# A nanobody against a Bacillaceae DUF2624 protein

A valine near the start of the target chain sits on a helix where two loops of the nanobody meet. The target is a DUF2624 domain-containing protein from Bacillaceae, possibly one domain of a longer chain. All structures and binding changes here are computed from modelled interfaces, not measured.

Target: MKIVQQIVNKKVNNITPKELLKYSKQYNIPITDQQAHTLVSVIRQQPVNIYNLEERRNLIKQIAQVTDRETARRVNELFQQLM

Starting nanobody: QVQLVESGGGLVQAGGSLRLSCAASGRTSSIFLVGWFRQAPGKEREIVGAIIISLGATYYADSVRGRVTISRDYAQNTVYLQMNSLKPEDTAVYYCAATDKRNANSVSGAEDFDYWGQGTQVTVSS

A model of the two together, with the target as the first chain:
Amino acid sequence: MKIVQQIVNKKVNNITPKELLKYSKQYNIPITDQQAHTLVSVIRQQPVNIYNLEERRNLIKQIAQVTDRETARRVNELFQQLM
Amino acid sequence: QVQLVESGGGLVQAGGSLRLSCAASGRTSSIFLVGWFRQAPGKEREIVGAIIISLGATYYADSVRGRVTISRDYAQNTVYLQMNSLKPEDTAVYYCAATDKRNANSVSGAEDFDYWGQGTQVTVSS
């Protein structure tokens, strides 16, 4: 059983806007409340396996579209730290 | 080095509740994952659940799903296991364990945890 993968994927796919804003402050990756709600909606429509390279890259692309390329790059760095 | 000390075990009647604590000391900033395990007499040690410290995200084994909750207190370097609706079958020695390993494929059981507490006995009477 891949305990860590189950935990991480469950958190990402069930994240709330409040939790996303909390993590953004914790990691100094500022996003707006509206961006947080938009990102959550995107994730709910297309759940992701962070450990699948193609799915992870698609999510990062969507994050860049909602925010900007620098924010997406920093989020990708955080995902790499979980791997 | 990391030291873990469990507390909160004891005797409780079936249907009751109990909260276990796992206090960590030493180089606690490196801890990535904390797991709760239990071992009943004559049985293999089994995972009860786990928490990724930085995220607060949890995992629970099917045998206890819905009856246990794992939480953390950053300020006290303590992880808790709240157990409700206890059954005689929950009688066991409960252990907390920790690892700094992030490799998701290698963290699947007790052998992947580097640090262990001494255990605390939980006895559930009928």

Numbering is sequential along each chain and follows no antibody scheme. The valine is target Val4, and the site extends to Ile3, Ile7, Tyr23 and Leu82. Each design mutates the reference, the best nanobody so far, and is compared with it.

## 1. Asn105 to Leu, Ser106 to Gly, Ser108 to Thr

In the binder's CDR3, Asn105 hydrogen-bonds to target Lys2, Ser106 has no stable contact, and Ser108 grazes Met1 and Ile3. With these mutations, predicted binding is unchanged. Leu105 rests against Ile3, Gly106 brushes Lys2, and Thr108 makes no lasting contact. Binder Ala104 and Val107 leave target Gln5 and Val4, so gains and losses may cancel.

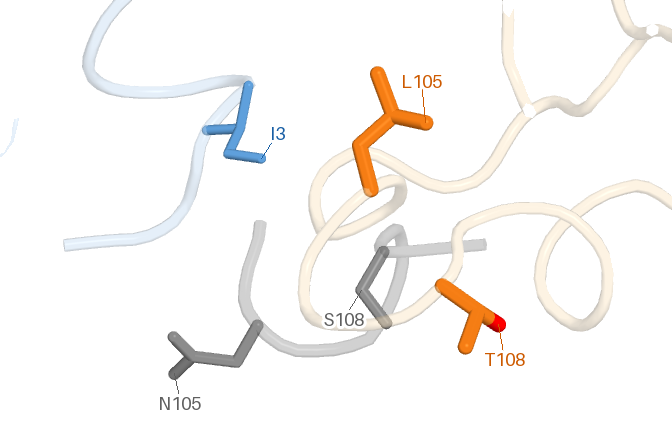
Asn105 to Leu and Ser108 to Thr near Ile3, with the old binder overlaid on the new pose, old side chains gray, new ones orange and target residues blue. Here and below, any dashes link polar atoms that lie close in one sampled model; the text counts only contacts that most of the models share.

## 2. Leu55 to Tyr, Thr58 to Met, Ala104 to Val

In CDR2, Leu55 touches target Leu82 and makes a backbone hydrogen bond to Tyr23, while Thr58 skims Ile7. Ala104 of CDR3 contacts target Gln5 and Tyr51. This design is predicted to bind far worse, and the model cannot place it reliably. All three side chains grow, so crowding is plausible, but none can be singled out.

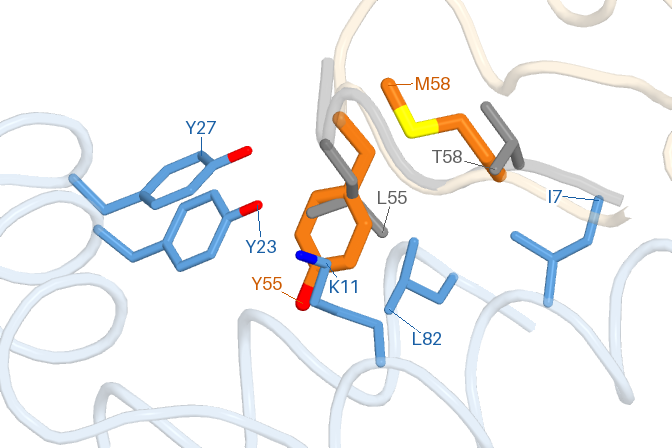
Leu55 to Tyr and Thr58 to Met, with target Ile7, Lys11, Tyr23, Tyr27 and Leu82.

## 3. Ser54 to Ala, Ala104 to Pro, Asn105 to Leu

Ser54 of CDR2 lightly touches target Gln26 and Tyr27, Ala104 lies against Gln5 and Tyr51, and Asn105 bonds to Lys2. Predicted binding is sharply reduced, with no dependable pose. Since design 1 tolerates Leu105, suspicion falls on the lost serine hydroxyl or on proline constraining CDR3.

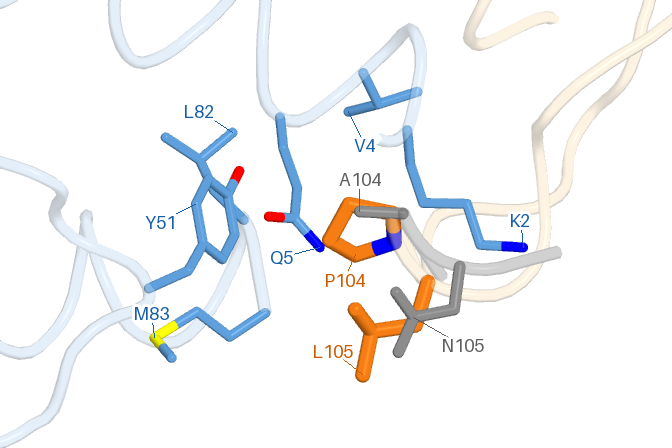
Ala104 to Pro and Asn105 to Leu, with target Lys2, Val4, Gln5, Tyr51, Leu82 and Met83.

## 4. Asn105 to Leu

Here only Asn105, the partner of target Lys2, is mutated. The design is predicted to bind about as well as the reference. Leu105 settles against target Val4, Leu82 and Met83, binder Leu33 reaches Val4, and binder Lys101 hydrogen-bonds to the Gln81 backbone. Leucine suits this nonpolar patch, but losing the Lys2 bond, and the Ala104 and Val107 contacts with Gln5 and Val4, probably offsets that.

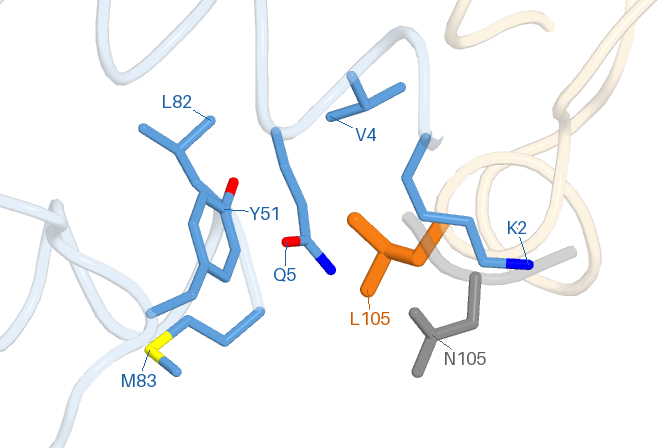
Asn105 to Leu, with target Lys2, Val4, Leu82 and Met83 among the residues shown.

## 5. Leu33 to Arg

Leu33 of CDR1 just reaches target Val4 and Ile7. Arginine here is predicted to diminish binding. It lies against Val4, but the nanobody shifts: binder Leu55 and Arg102 pick up target Val8 and Met83, while Ile52, Ala104 and Val107 lose Ile7, Gln5 and Val4, respectively. A long, charged side chain seems ill suited to this hydrophobic helix face.

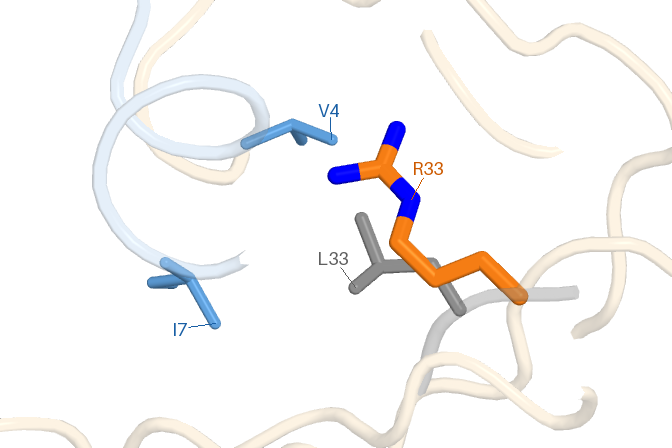
Leu33 to Arg beside target Val4 and Ile7.

## 6. Ser54 to Thr, Leu55 to Gln, Ser108 to Leu

Ser54 sits at the edge of target Gln26 and Tyr27, Leu55 engages Tyr23 and Leu82, and Ser108 brushes Met1 and Ile3. The combination is predicted to bind much worse, and its placement is uncertain. A polar glutamine beside target Leu82 is a reasonable suspect, though the other mutations could contribute.

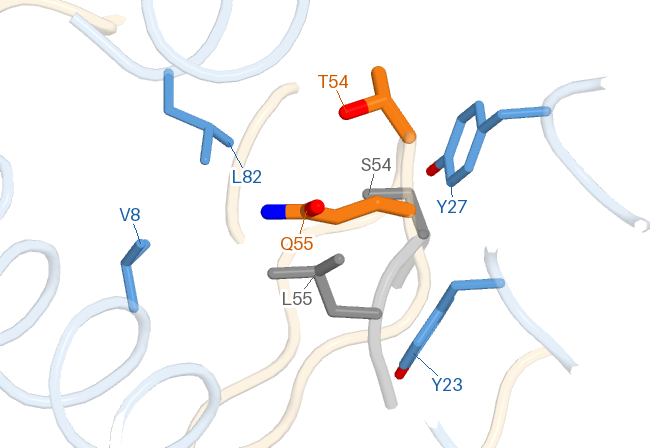
Leu55 to Gln and Ser54 to Thr, with target Val8, Tyr23, Tyr27 and Leu82.

## 7. Ser108 to Thr

Ser108 makes only glancing contact with target Met1 and Ile3. Adding a methyl group leaves predicted binding essentially level. Thr108 leans on Met1 and Lys2, binder Leu55 gains target Tyr27, and Asn105 hydrogen-bonds to target Gln5. Contacts with the chain's tip may be too peripheral to count for much. The starting nanobody remains the reference.

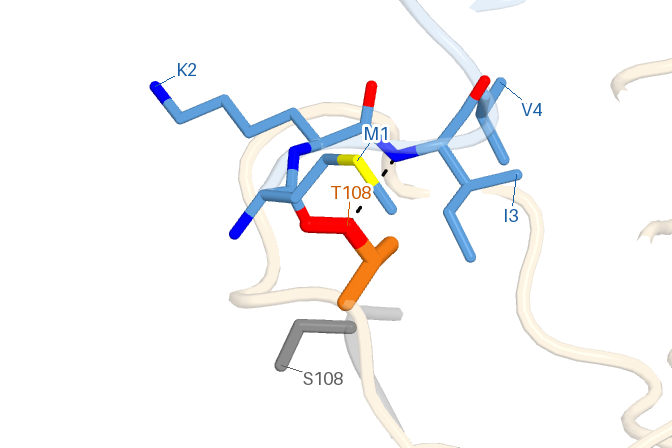
Ser108 to Thr beside target Met1, Lys2, Ile3 and Val4.

## 8. Ser54 to Trp, Ala57 to Met, Arg102 to Met

Ser54 skims target Gln26 and Tyr27, Ala57 of CDR2 sits against Lys11, and Arg102 of CDR3 hydrogen-bonds to the Gln81 backbone. These mutations are predicted to diminish binding severely, leaving no trustworthy pose. The bulkier CDR2 residues may not fit, and methionine cannot make arginine's bond, but these effects cannot be separated.

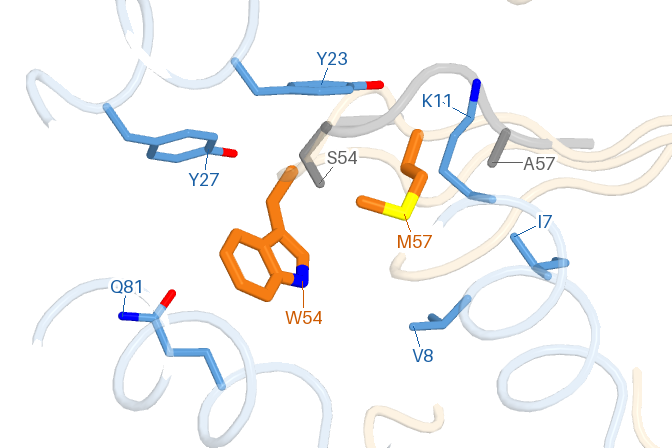
Ala57 to Met and Ser54 to Trp, with target Ile7, Val8, Lys11, Tyr23, Tyr27 and Gln81.

## 9. Asp100 to Glu, Asn105 to Leu, Ser108 to Thr

Asp100 of CDR3 has no stable target contact, Asn105 bonds to target Lys2, and Ser108 grazes Met1 and Ile3. Predicted binding is improved, and this design becomes the reference.

Leu105 covers Val4, Leu82 and Met83, and Thr108 meets Lys2. The other gains and losses of design 4 recur, and framework Arg65 now lies near the like-charged target Lys10. Glu100 makes no steady contact. Since Leu105 and Thr108 are each neutral alone, the gain may come from their combination or from Glu100 reshaping the loop.

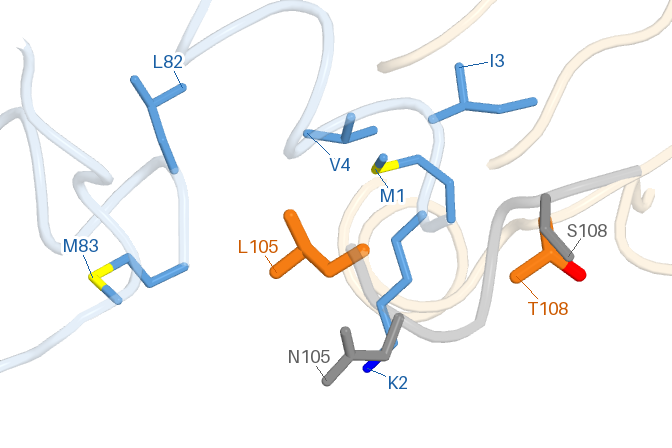
Asn105 to Leu and Ser108 to Thr near target Lys2, Val4, Leu82 and Met83, with the old binder overlaid on the new pose.

## 10. Arg102 to Pro

In the new reference, Arg102 no longer holds any target residue steadily. Proline is predicted to boost binding and is carried forward. It also stays off the target, while binder Ser54 gains a backbone hydrogen bond to target Tyr27 and Leu105 loses Val4. These contacts do not clearly explain the gain. Proline may stiffen CDR3 in a useful shape.

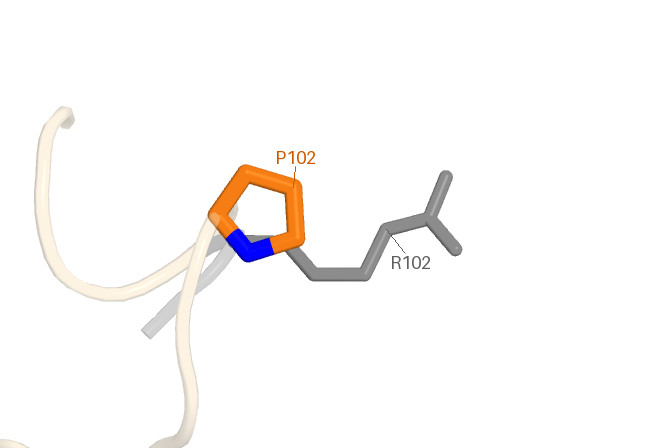
Arg102 to Pro, with no target residue close enough to draw.

## 11. Ile52 to Leu

Ile52 of CDR2 rests on target Ile7. The leucine design is predicted to bind worse. It keeps that contact, so the contacts alone offer no explanation. Isoleucine branches closer to the backbone, which may fit the helix or support CDR2 better.

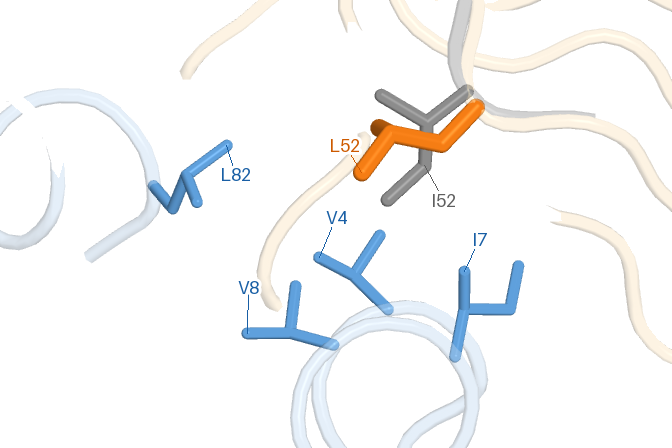
Ile52 to Leu, with target Val4, Ile7, Val8 and Leu82.

## 12. Leu55 to Asp

Leu55 now nestles among target Tyr23, Tyr27 and Leu82, keeping its backbone hydrogen bond to Tyr23. With aspartate, predicted binding is greatly reduced and no reliable complex emerges. Burying a charge among these side chains is probably costly. Together with designs 2 and 6, this suggests a pocket that favors a medium-sized nonpolar residue.

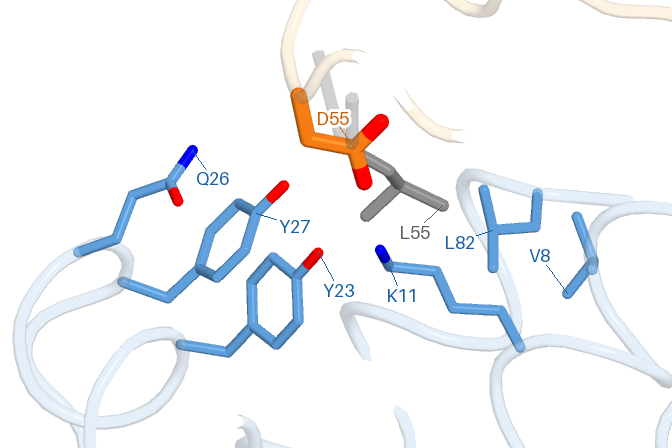
Leu55 to Asp, with target Val8, Lys11, Tyr23, Gln26, Tyr27 and Leu82.

## 13. Val107 to Ile

Val107 of CDR3 forms a backbone-to-backbone hydrogen bond with target Ile3. Isoleucine is predicted to diminish binding heavily. The bond survives, and both Ile107 and binder Ala104 reach target Val4, while Leu33 loses it. The extra carbon may displace CDR1 from Val4, although that exchange hardly accounts for so large a drop.

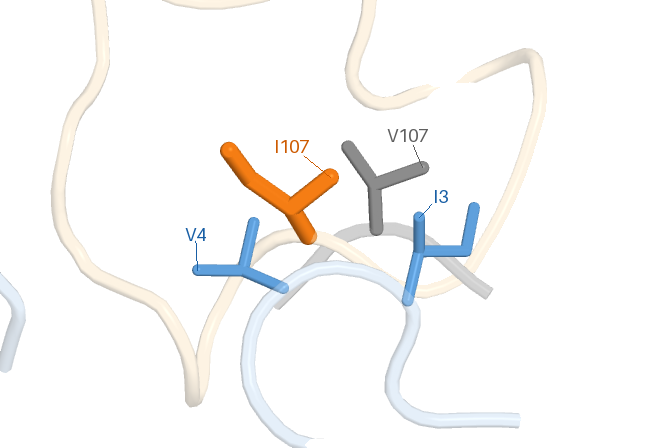
Val107 to Ile beside target Ile3 and Val4.

## 14. Tyr59 to Ile

Tyr59 of CDR2 lies against target Ile7. With isoleucine, the nanobody is predicted to bind better and becomes the reference. Ile59 touches both Gln6 and Ile7, binder Ile52 gains target Val4, and binder Phe113 reaches Ile3. Replacing the ring with a compact side chain probably lets the helix sit closer.

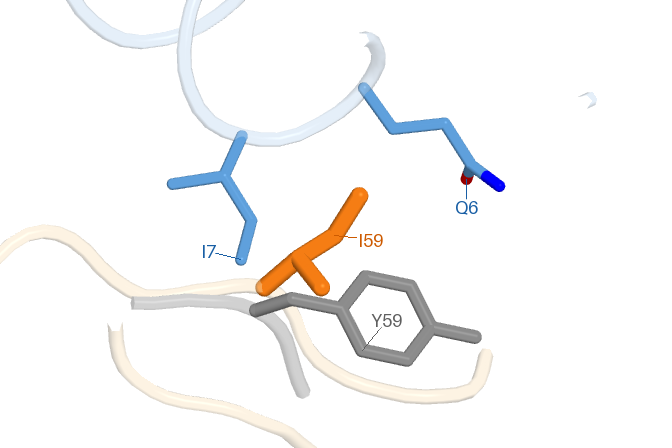
Tyr59 to Ile beside target Gln6 and Ile7.

## 15. Phe32 to Met, Leu33 to Val, Ile59 to Met

In CDR1, Phe32 contacts target Val4 and Leu82, and Leu33 contacts Ile3 and Val4. Ile59 covers Gln6 and Ile7. Predicted binding is drastically reduced, and the pose is unresolved. All three replacements are nonpolar, so shape seems to matter as well as hydrophobicity, though no single mutation can be blamed.

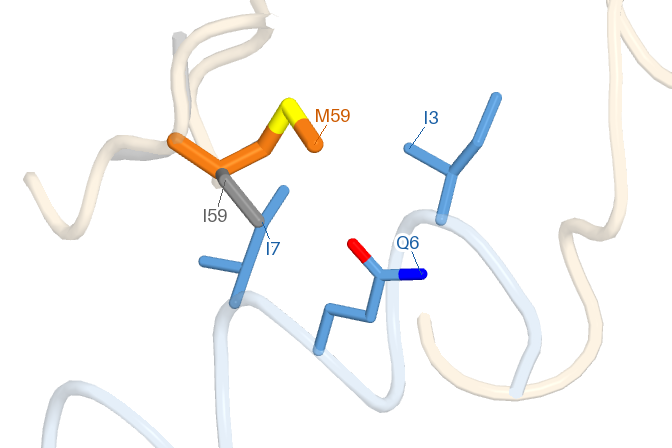
Ile59 to Met, with target Ile3, Gln6 and Ile7.

## 16. Ala57 to Ile

Ala57 sits against target Lys11. The isoleucine design is predicted to bind far worse and has no credible placement. There is probably little room here, which also fits the outcome with methionine in design 8.

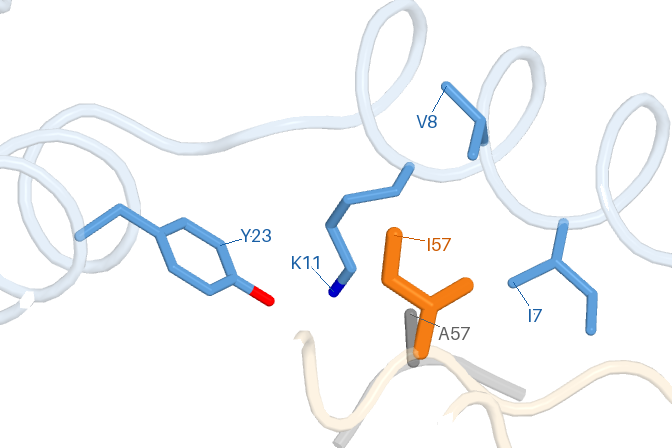
Ala57 to Ile, overlaid on the reference pose, with target Ile7, Val8, Lys11 and Tyr23.

## What the predictions favor

Design 14 is the best overall, with a confidently modelled interface and much better predicted binding than the start. It carries Tyr59 to Ile, Asp100 to Glu, Arg102 to Pro, Asn105 to Leu and Ser108 to Thr.

Final nanobody: QVQLVESGGGLVQAGGSLRLSCAASGRTSSIFLVGWFRQAPGKEREIVGAIIISLGATIYADSVRGRVTISRDYAQNTVYLQMNSLKPEDTAVYYCAATEKPNALSVTGAEDFDYWGQGTQVTVSS

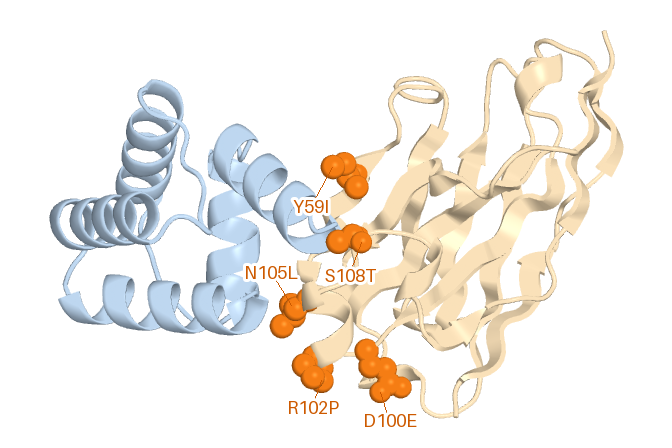
The final complex, with the target pale blue, the binder pale orange and the mutated side chains as orange spheres.

The predictions favor closely fitted nonpolar side chains over target Ile3, Val4 and Ile7, supplied by binder Phe32, Leu33, Ile52, Ile59, Val107 and Phe113. They favor leucine at binder position 55, among target Tyr23, Tyr27 and Leu82, and a small residue at 57, facing Lys11. Leu105 covers target Leu82 and Met83, though it brings no predicted gain alone. Proline is preferred to arginine at 102, away from the target.

Hydrogen bonds involving backbone atoms link binder Ser54, Leu55, Lys101 and Val107 to target Gln26, Tyr23, Gln81 and Ile3, respectively. Binder Arg65 beside target Lys10 remains an untested possible repulsion.

The predictions argue against charge at binder positions 33 and 55, and against bulk at 57. Even conservative swaps, leucine at 52 or isoleucine at 107, are predicted to diminish binding, so this surface appears to need the matching shape as well as nonpolar chemistry.